The target was a DUF2218 domain-containing protein from Cellvibrionaceae.

Target sequence: MQTWTSRAAVELPAPARTLRRLCKHFSHKVRAQWQETTGEVDFGIGVCEFHAEAGILHCLCRARSETDLQDIEETIERHLGPMSGLTGAPPTPRWQR

Starting nanobody, numbered sequentially along the chain: EVQLVESGGGVVQPGGSLRLSCAASGFTISERDMYWYRQAAGIERELIASIKKDGTTNYVDSVKGRFTISRDNSENTMYLQMNSLRAEDTGLYYCARYLLFNRGGGPTPDSEFVYWGQGTLVTVSS

Here is the predicted structure of the unmutated complex.
């Protein structure tokens, strides 16, 4: 079984709060677990792990195919702006593989 | 940025034909399953046709034999050829790409997990 992975570090004013809001939001649709500075969302097609530190939200995603990984990345991208409460241009992760 | 832009809608008489286009940007259309939906006034959006990335097509019974979904990968565009149009086909037509399959099993996916276009209006009237 081949696993595709990607990671991003996103600068945010409140990464732990954004992490918890992301995980709580997704828990209405998929399996998600979180604590104060860590979280995990299982999208079914793959998983994304989150870790918050000062000013930075780390995302580590994995899936069984490149297209599934891309779908997870795009899902996170769509939600970062709303969940971080930022106005203007939403934060855009730079995914590294 | 992922964008979907529908075009080709218009006014046509019963029995007429229209060809709708869905131009995609920000992703390669042949790498995803793609869908056509329509929405009549006062009704939820309904799925009418799909084309899987492997080329397999599916249609709901009400359009089967009259509508044909296709794509042109060189133009990154999906099409819906609509023939033998009826008054019941009047509505706003949307193309869609899913991000997350609908886990609730309902006929309409959650909009937050779908890319939608703005829609193109088809009116079938005498």
């Amino acid at each position: 079984m081949q696993t595709w992975t990607s990671r991003a570090a996103v600068e945010l004013p409140a990464p732990a709060r954004t992490l918890r809001r992301l995980c709580k939001h997704f828990s209405h649709k998929v399996r998600a677990q979180w604590q104060e500075t860590t979280g995990e969302v299982d999208f079914g097609i793959g998983v994304c792990e989150f870790h918050a530190e000062a000013g930075i939200l780390h995302c580590l995603c994995r899936a069984r195919s490149e297209t599934d990984l891309q779908d997870i990345e795009e899902t996170i991208e769509r939600h970062l702006g709303p969940m971080s409460g930022l106005t203007g241009a939403p934060p855009t992760p730079r995914w590294q593989r | 940025e992922v964008q979907l832009v529908e075009s080709g809608g218009g006014v046509v008489q019963p029995g007429g034909s229209l060809r709708l286009s869905c131009a995609a940007s920000g992703f390669t259309i042949s790498e995803r399953d793609m869908y056509w939906y329509r929405q009549a006034a006062g009704i939820e959006r309904e799925l009418i046709a799909s084309i899987k990335k492997d080329g397999t097509t599916n249609y709901v019974d009400s359009v089967k034999g009259r509508f044909t979904i296709s794509r042109d990968n060189s133009e990154n565009t999906m099409y819906l050829q609509m023939n033998s149009l009826r008054a019941e086909d009047t509505g706003l037509y949307y193309c869609a790409r899913y991000l997350l399959f609908n886990r609730g099993g309902g006929p309409t996916p959650d909009s937050e997990f779908v890319y939608w276009g703005q829609g193109t209006l088809v009116t079938v009237s005498s």

All structures and binding outcomes here came from computational prediction, and none from measurement.

## Mutant 1: F113I

F113I, in the binder's CDR3, was predicted to destabilize the complex severely. F113 had rested against target F26, K29 and T75, and the mutant could not be placed reliably. Isoleucine is also hydrophobic, but probably lacked the reach and flat face of the ring.

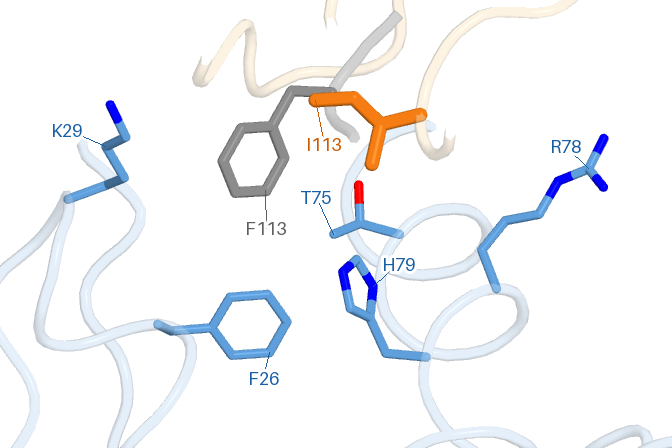
F113I is shown with the old side chain in gray, the new one in orange, and target F26, K29, T75, R78 and H79 in blue. These views use one predicted model apiece and draw its polar contacts as dashes; the text goes by what most predictions agree on, which may be fewer bonds.

## Mutant 2: P107Y and E112D

Predicted affinity fell with the CDR3 pair P107Y and E112D. Binder P107 had made no lasting contact, whereas E112 had hydrogen-bonded to target H25 and, through the backbone, to R78. With no dependable model of the mutant complex, neither the shorter acid nor the lost proline could be blamed.

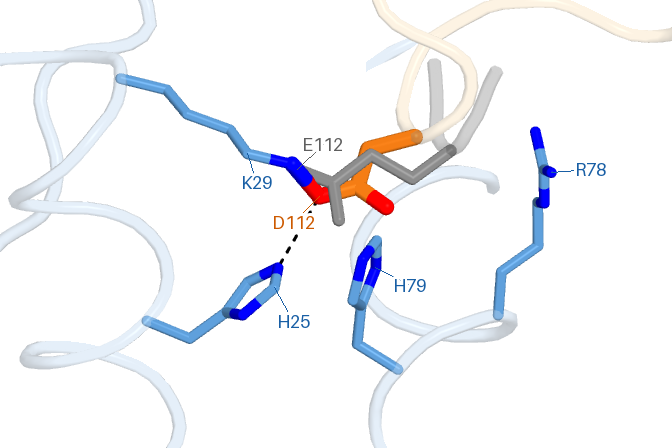
E112D is shown with target H25, K29, R78 and H79.

## Mutant 3: L100D and Y115M

Together, L100D and Y115M in CDR3 were expected to reduce affinity greatly. L100 had lain against target F43 and Y115 against target R78, and the mutant found no convincing binding orientation. Placing a charge beside phenylalanine and taking a ring away from arginine were both plausible costs.

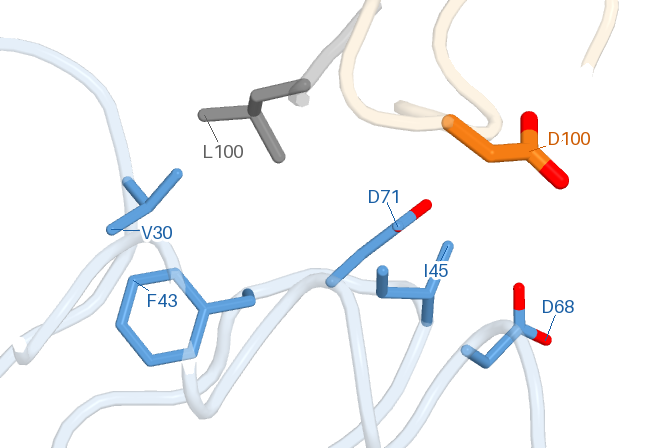
L100D is overlaid on the parent's pose beside target V30, F43, I45, D68 and D71.

## Mutant 4: R103P and E112D

Combining R103P with E112D was predicted to destabilize the complex. In CDR3, R103 had only grazed target F43, G44 and I45, while E112 had bonded to target H25 and R78. The mutant's placement was uncertain, so the contacts could not explain the decline.

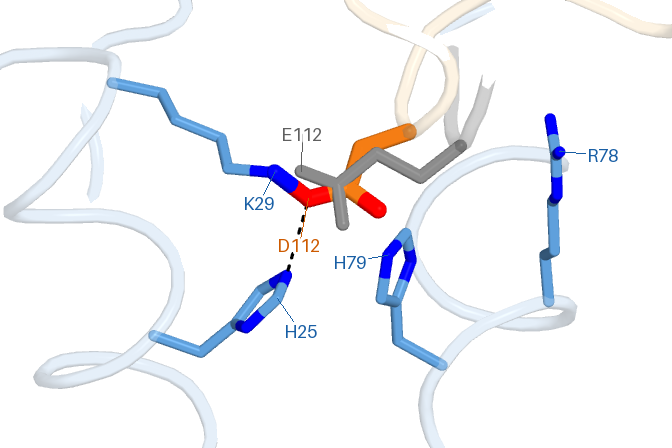
Target H25, K29, R78 and H79 are drawn around E112D.

## Mutant 5: F113Y and V114L

F113Y and V114L left predicted affinity about the same and were not kept. The tyrosine still met target K29 and T75, though not F26, and L114 retained the backbone hydrogen bond to target R78. Binder R32 gained a salt bridge to target D68 and binder E112 a hydrogen bond to target H79, while binder R97 and L99 lost target E74 and R78, respectively. These changes may have offset one another, and the contrast with F113I suggested that a ring mattered at 113.

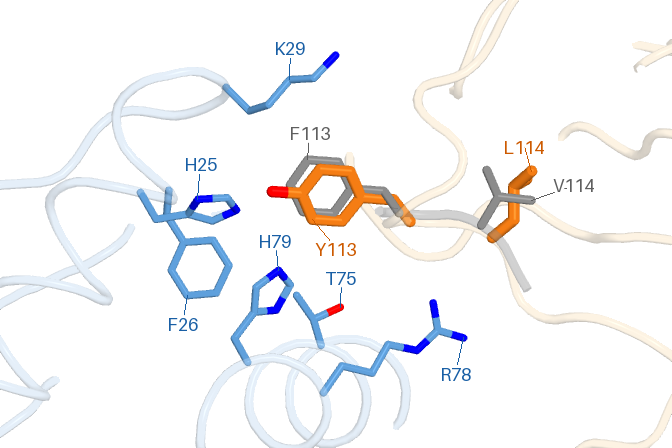
F113Y and V114L appear with target H25, F26, K29, T75, R78 and H79.

## Mutant 6: Y98I

Y98I in CDR3 was expected to enhance affinity, and this mutant became the parent sequence. The tyrosine had only brushed target D71, and the isoleucine made no persistent contact. Binder S111 gained a backbone hydrogen bond to target R78, while binder L99 lost its packing there. The benefit was probably indirect, through a change in how the loop sat.

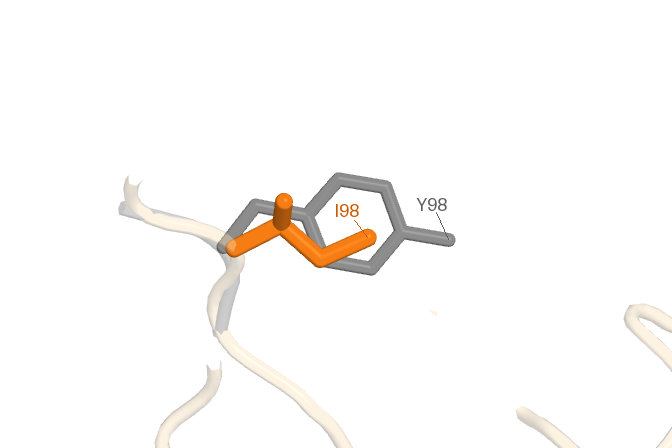
Y98I is shown with no target residue near enough to draw.

## Mutant 7: L99N and V114F

Predicted affinity fell steeply when L99N and V114F were added to the new parent sequence. L99 had leaned on target D71, and V114 had made a backbone hydrogen bond to target R78. No trustworthy pose emerged. Asparagine may have been too polar to replace leucine, or phenylalanine too bulky at 114.

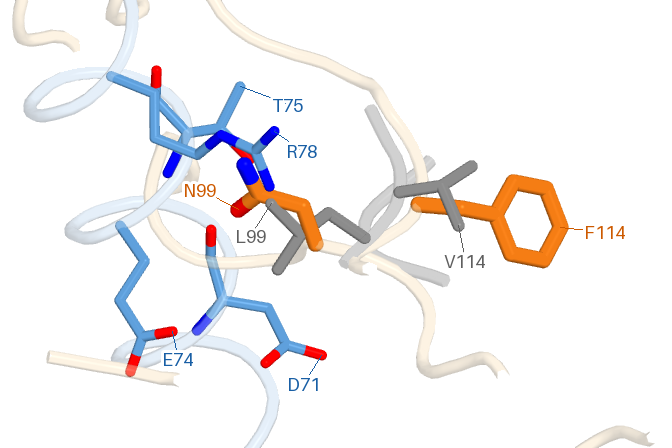
L99N and V114F are superimposed on the parent's pose near target D71, E74, T75 and R78.

## Mutant 8: S111E and E112D

The neighbouring mutations S111E and E112D were expected to reduce affinity. Binder position 111 traded its backbone hydrogen bond to target R78 for a glancing touch. D112 kept the bond to target H25 and added contacts, including a salt bridge to K29 and a backbone bond to R78. Elsewhere, binder L100 lost target V30, and binder F113 exchanged target H79 for F43. This mixture of gains and losses did not clearly explain the result.

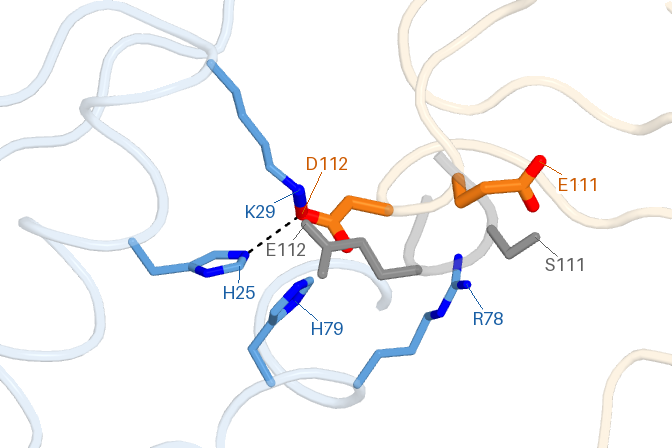
S111E and E112D are drawn beside target H25, K29, R78 and H79.

## Mutant 9: D110E and E112R

D110E with E112R was predicted to destabilize the complex strongly. In CDR3, D110 had formed a salt bridge with target K29, and E112 had hydrogen-bonded to target H25. The mutant had no well-defined binding mode. A positive charge near that lysine was a likely problem, although lengthening the acid at 110 could also have contributed.

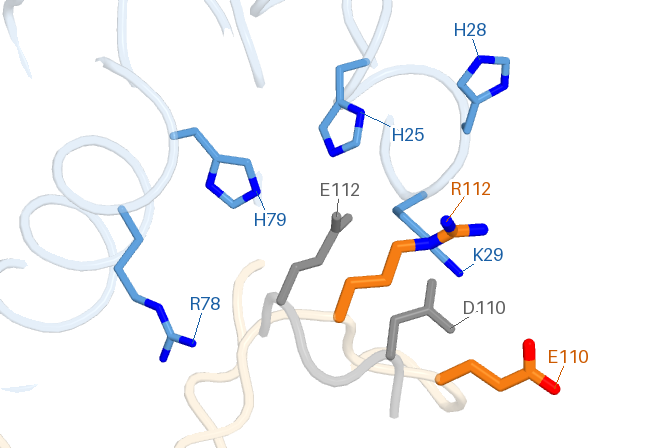
D110E and E112R are laid onto the parent's pose with target H25, H28, K29, R78 and H79.

## Mutant 10: N102P and R103P

Predicted affinity rose sharply with N102P and R103P, and both entered the parent sequence. P102 settled against target K29, which the asparagine had only skimmed, while P103 gave up arginine's packing there and lightly touched K29 and V30. Binder E112 gained a salt bridge to target K29 and binder L99 regained target R78, although packing by L100 on target V30 and by F113 on target H79 was lost.

Proline restricts the backbone, so the pair may have held CDR3 in a shape suited to the target. Neither proline was tested as a single addition.

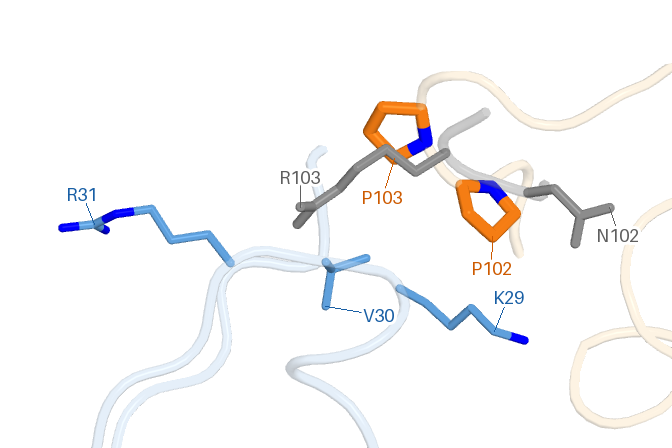
N102P and R103P are shown next to target K29, V30 and R31.

## Mutant 11: E112D

On its own, E112D left predicted affinity essentially unchanged, and the parent sequence kept glutamate. Aspartate preserved the hydrogen bond to target H25 and the salt bridge to K29. It replaced the hydrogen bond to target H79 with packing and added a backbone bond to R78. Either acid seemed to serve in this background, which cautioned against blaming E112D alone for the earlier paired losses.

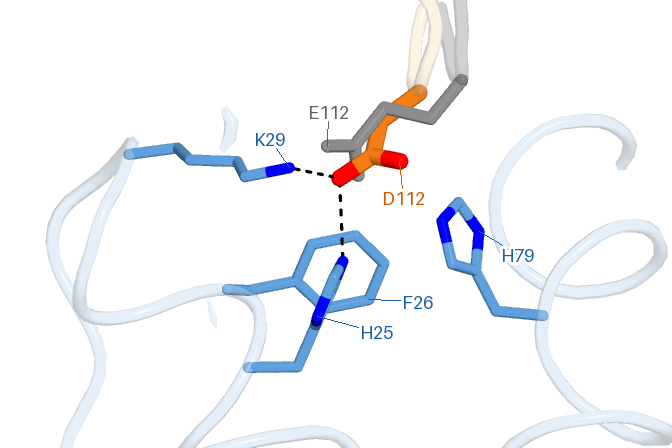
E112D appears among target H25, F26, K29 and H79.

## Mutant 12: P103L

P103L was expected to reduce affinity. Leucine engaged the target more closely than proline had, packing against V30 and forming a hydrogen bond between its backbone and that of K29. However, binder E112 lost its salt bridge to target K29. Proline's value therefore seemed to lie in shaping the loop more than in touching the target.

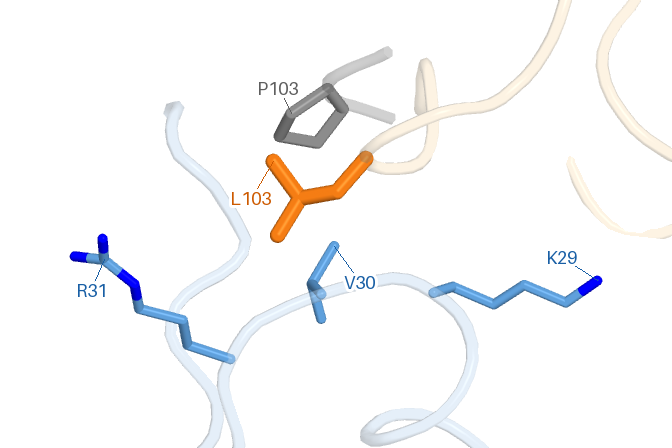
P103L is drawn with target K29, V30 and R31.

## Mutant 13: E112D and V114G

With E112D and V114G, predicted affinity fell a long way. G114 kept the backbone hydrogen bond to target R78, but binder L99 lost its packing there. D112 still bonded to target H25, yet lacked the salt bridge to K29 and the hydrogen bond to H79. Because E112D alone had been neutral in this parent sequence, the loss pointed to glycine, by itself or with the shorter acid, perhaps through a loosened backbone.

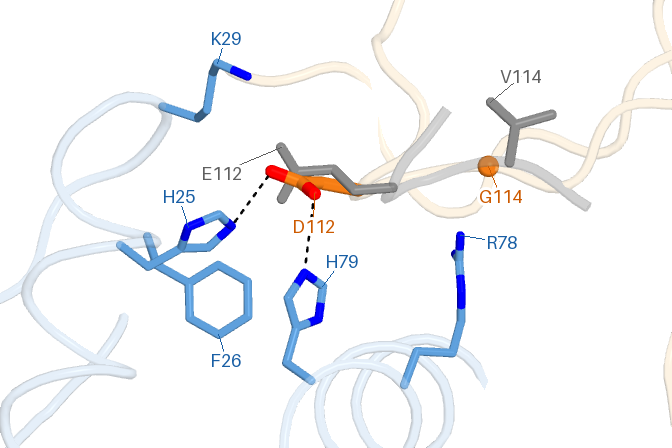
E112D and V114G are shown with target H25, F26, K29, R78 and H79.

## Mutant 14: L100I and F101P

The CDR3 mutations L100I and F101P were predicted to stabilize the complex and were carried forward. Where leucine had met target F43, isoleucine reached F43, I45 and T75. P101 rested on target I45, whereas phenylalanine had made no consistent contact, and binder D110 added packing against target K29. The pair appeared to fit this largely hydrophobic patch more closely, though their contributions could not be separated.

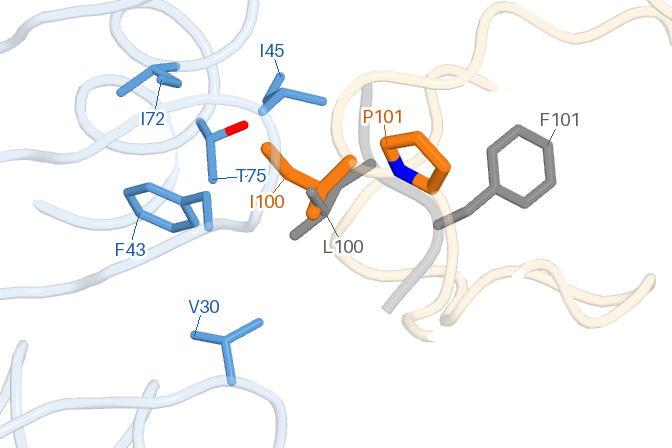
L100I and F101P appear beside target V30, F43, I45, I72 and T75.

## Mutant 15: R97F and L99V

R97F and L99V, at the start of CDR3, were expected to reduce affinity drastically. R97 had formed salt bridges with target D71 and E74, and L99 had contacted target D71 and R78. The mutant could not be positioned with confidence. Phenylalanine cannot pair with those acids, and the shorter valine may also have sacrificed packing.

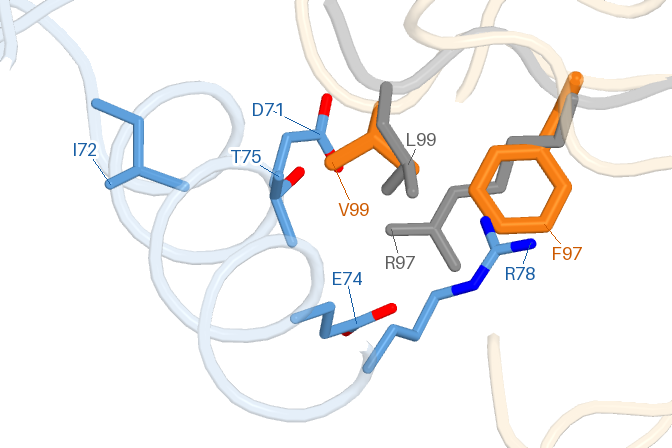
R97F and L99V are overlaid on the parent's pose with target D71, I72, E74, T75 and R78.

## Mutant 16: R97K

R97K was predicted to destabilize the complex severely. Lysine kept the salt bridge to target E74 but lost the one to D71. Binder R32 also lost its hydrogen bond to target Q70, and binder L99 shifted from target R78 to E74. Positive charge alone appeared insufficient, probably because arginine's broad guanidinium group could span two acids a helical turn apart.

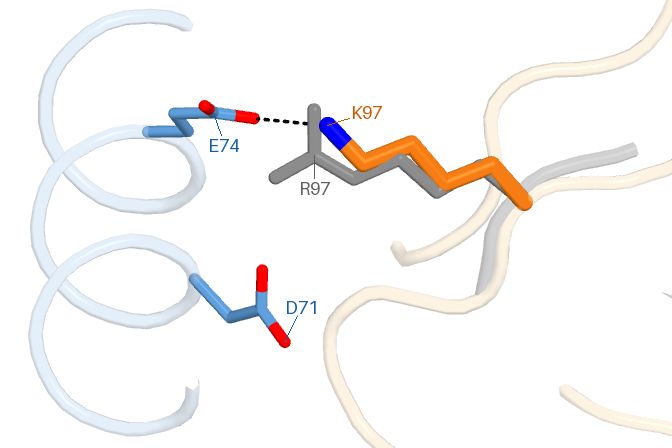
R97K is shown with target D71 and E74.

## Mutant 17: I100W and P101I

Predicted affinity fell sharply after I100W and P101I. Tryptophan covered target K29, V30, F43 and I45 and hydrogen-bonded to the F43 backbone, but lost T75, while I101 had no lasting contact. Binder S111 gained a backbone bond to target R78, but target K29 lost its salt bridge with binder E112 and its packing with binder D110. The large ring, the missing proline or both may have displaced the loop.

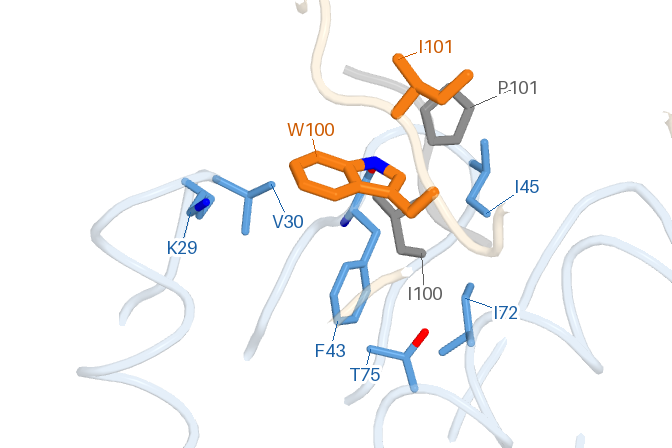
I100W and P101I are drawn among target K29, V30, F43, I45, I72 and T75.

## Mutant 18: R97K and P101L

Pairing R97K with P101L was expected to reduce affinity greatly. R97 had bridged target D71 and E74, and P101 had sat against target I45, but the mutant's contacts could not be modelled reliably. R97K alone had already caused a large predicted loss, so little could be inferred about leucine at 101.

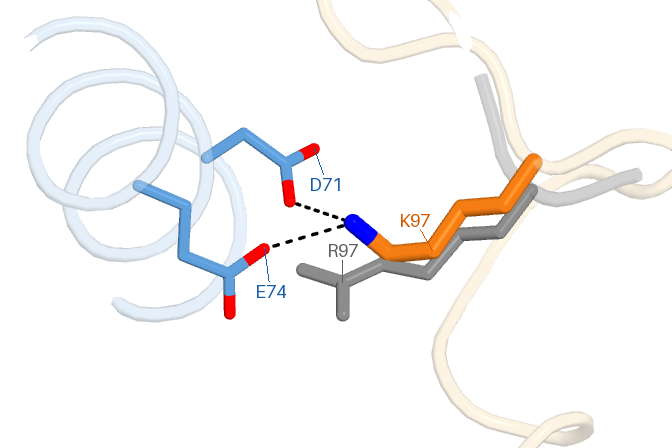
Target D71 and E74 are drawn beside R97K.

## Mutant 19: R32S and D110A

R32S in CDR1 and D110A in CDR3 were predicted to destabilize the complex strongly. R32 had packed against target T67, hydrogen-bonded to Q70 and formed a salt bridge with D71, while binder D110 had paired with target K29. No reliable complex was obtained. Removing charged partners from two parts of the interface was the likely cause, with each mutation's share unknown.

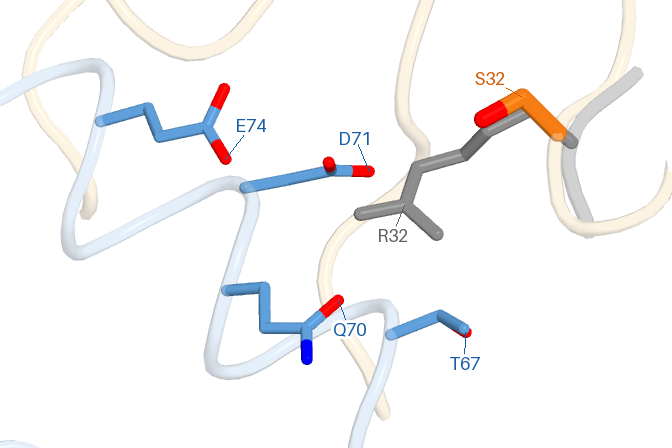
R32S is superimposed on the parent's pose near target T67, Q70, D71 and E74.

## The final design and what the predictions favored

The best design was mutant 14, which carried Y98I, L100I, F101P, N102P and R103P and had far higher predicted affinity than the starting nanobody.

Final sequence: EVQLVESGGGVVQPGGSLRLSCAASGFTISERDMYWYRQAAGIERELIASIKKDGTTNYVDSVKGRFTISRDNSENTMYLQMNSLRAEDTGLYYCARILIPPPGGGPTPDSEFVYWGQGTLVTVSS

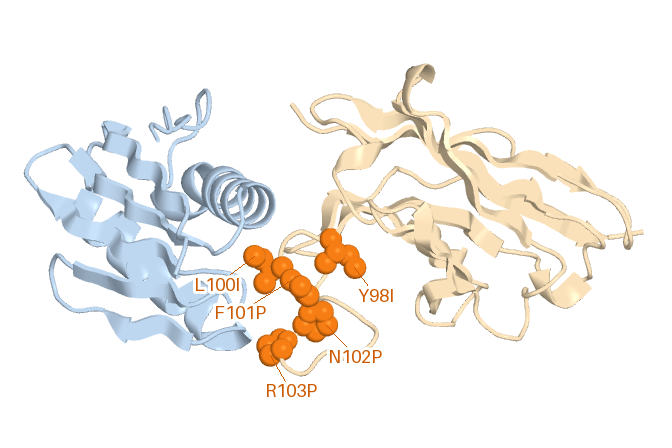
The final complex is shown with the target in pale blue, the binder in pale orange and the side chains that differ from the start as orange spheres.

The predictions favored a binder that matched two oppositely charged regions of the target. Arginine at binder 97 spanned target D71 and E74, with binder R32 also engaging D71. Acids at binder 110 and 112 met target K29, and either glutamate or aspartate at 112 could also reach target H25.

For packing, they favored an aromatic ring at binder 113 against target K29 and T75, and isoleucine and proline at 100 and 101 over the target's F43 and I45 patch. Binder L99, Y115 and the backbone of V114 held target R78. Isoleucine at 98 and prolines at 102 and 103 seemed to help mainly by shaping CDR3.

The single mutations to avoid were R97K, F113I and P103L. Predicted affinity also fell steeply in pairs that put aspartate or tryptophan at 100, arginine at 112, or glycine or phenylalanine at 114, or that removed the charges at 32 and 110. Extra local contact did not pay when it came with the loss of the salt bridge between binder 112 and target K29.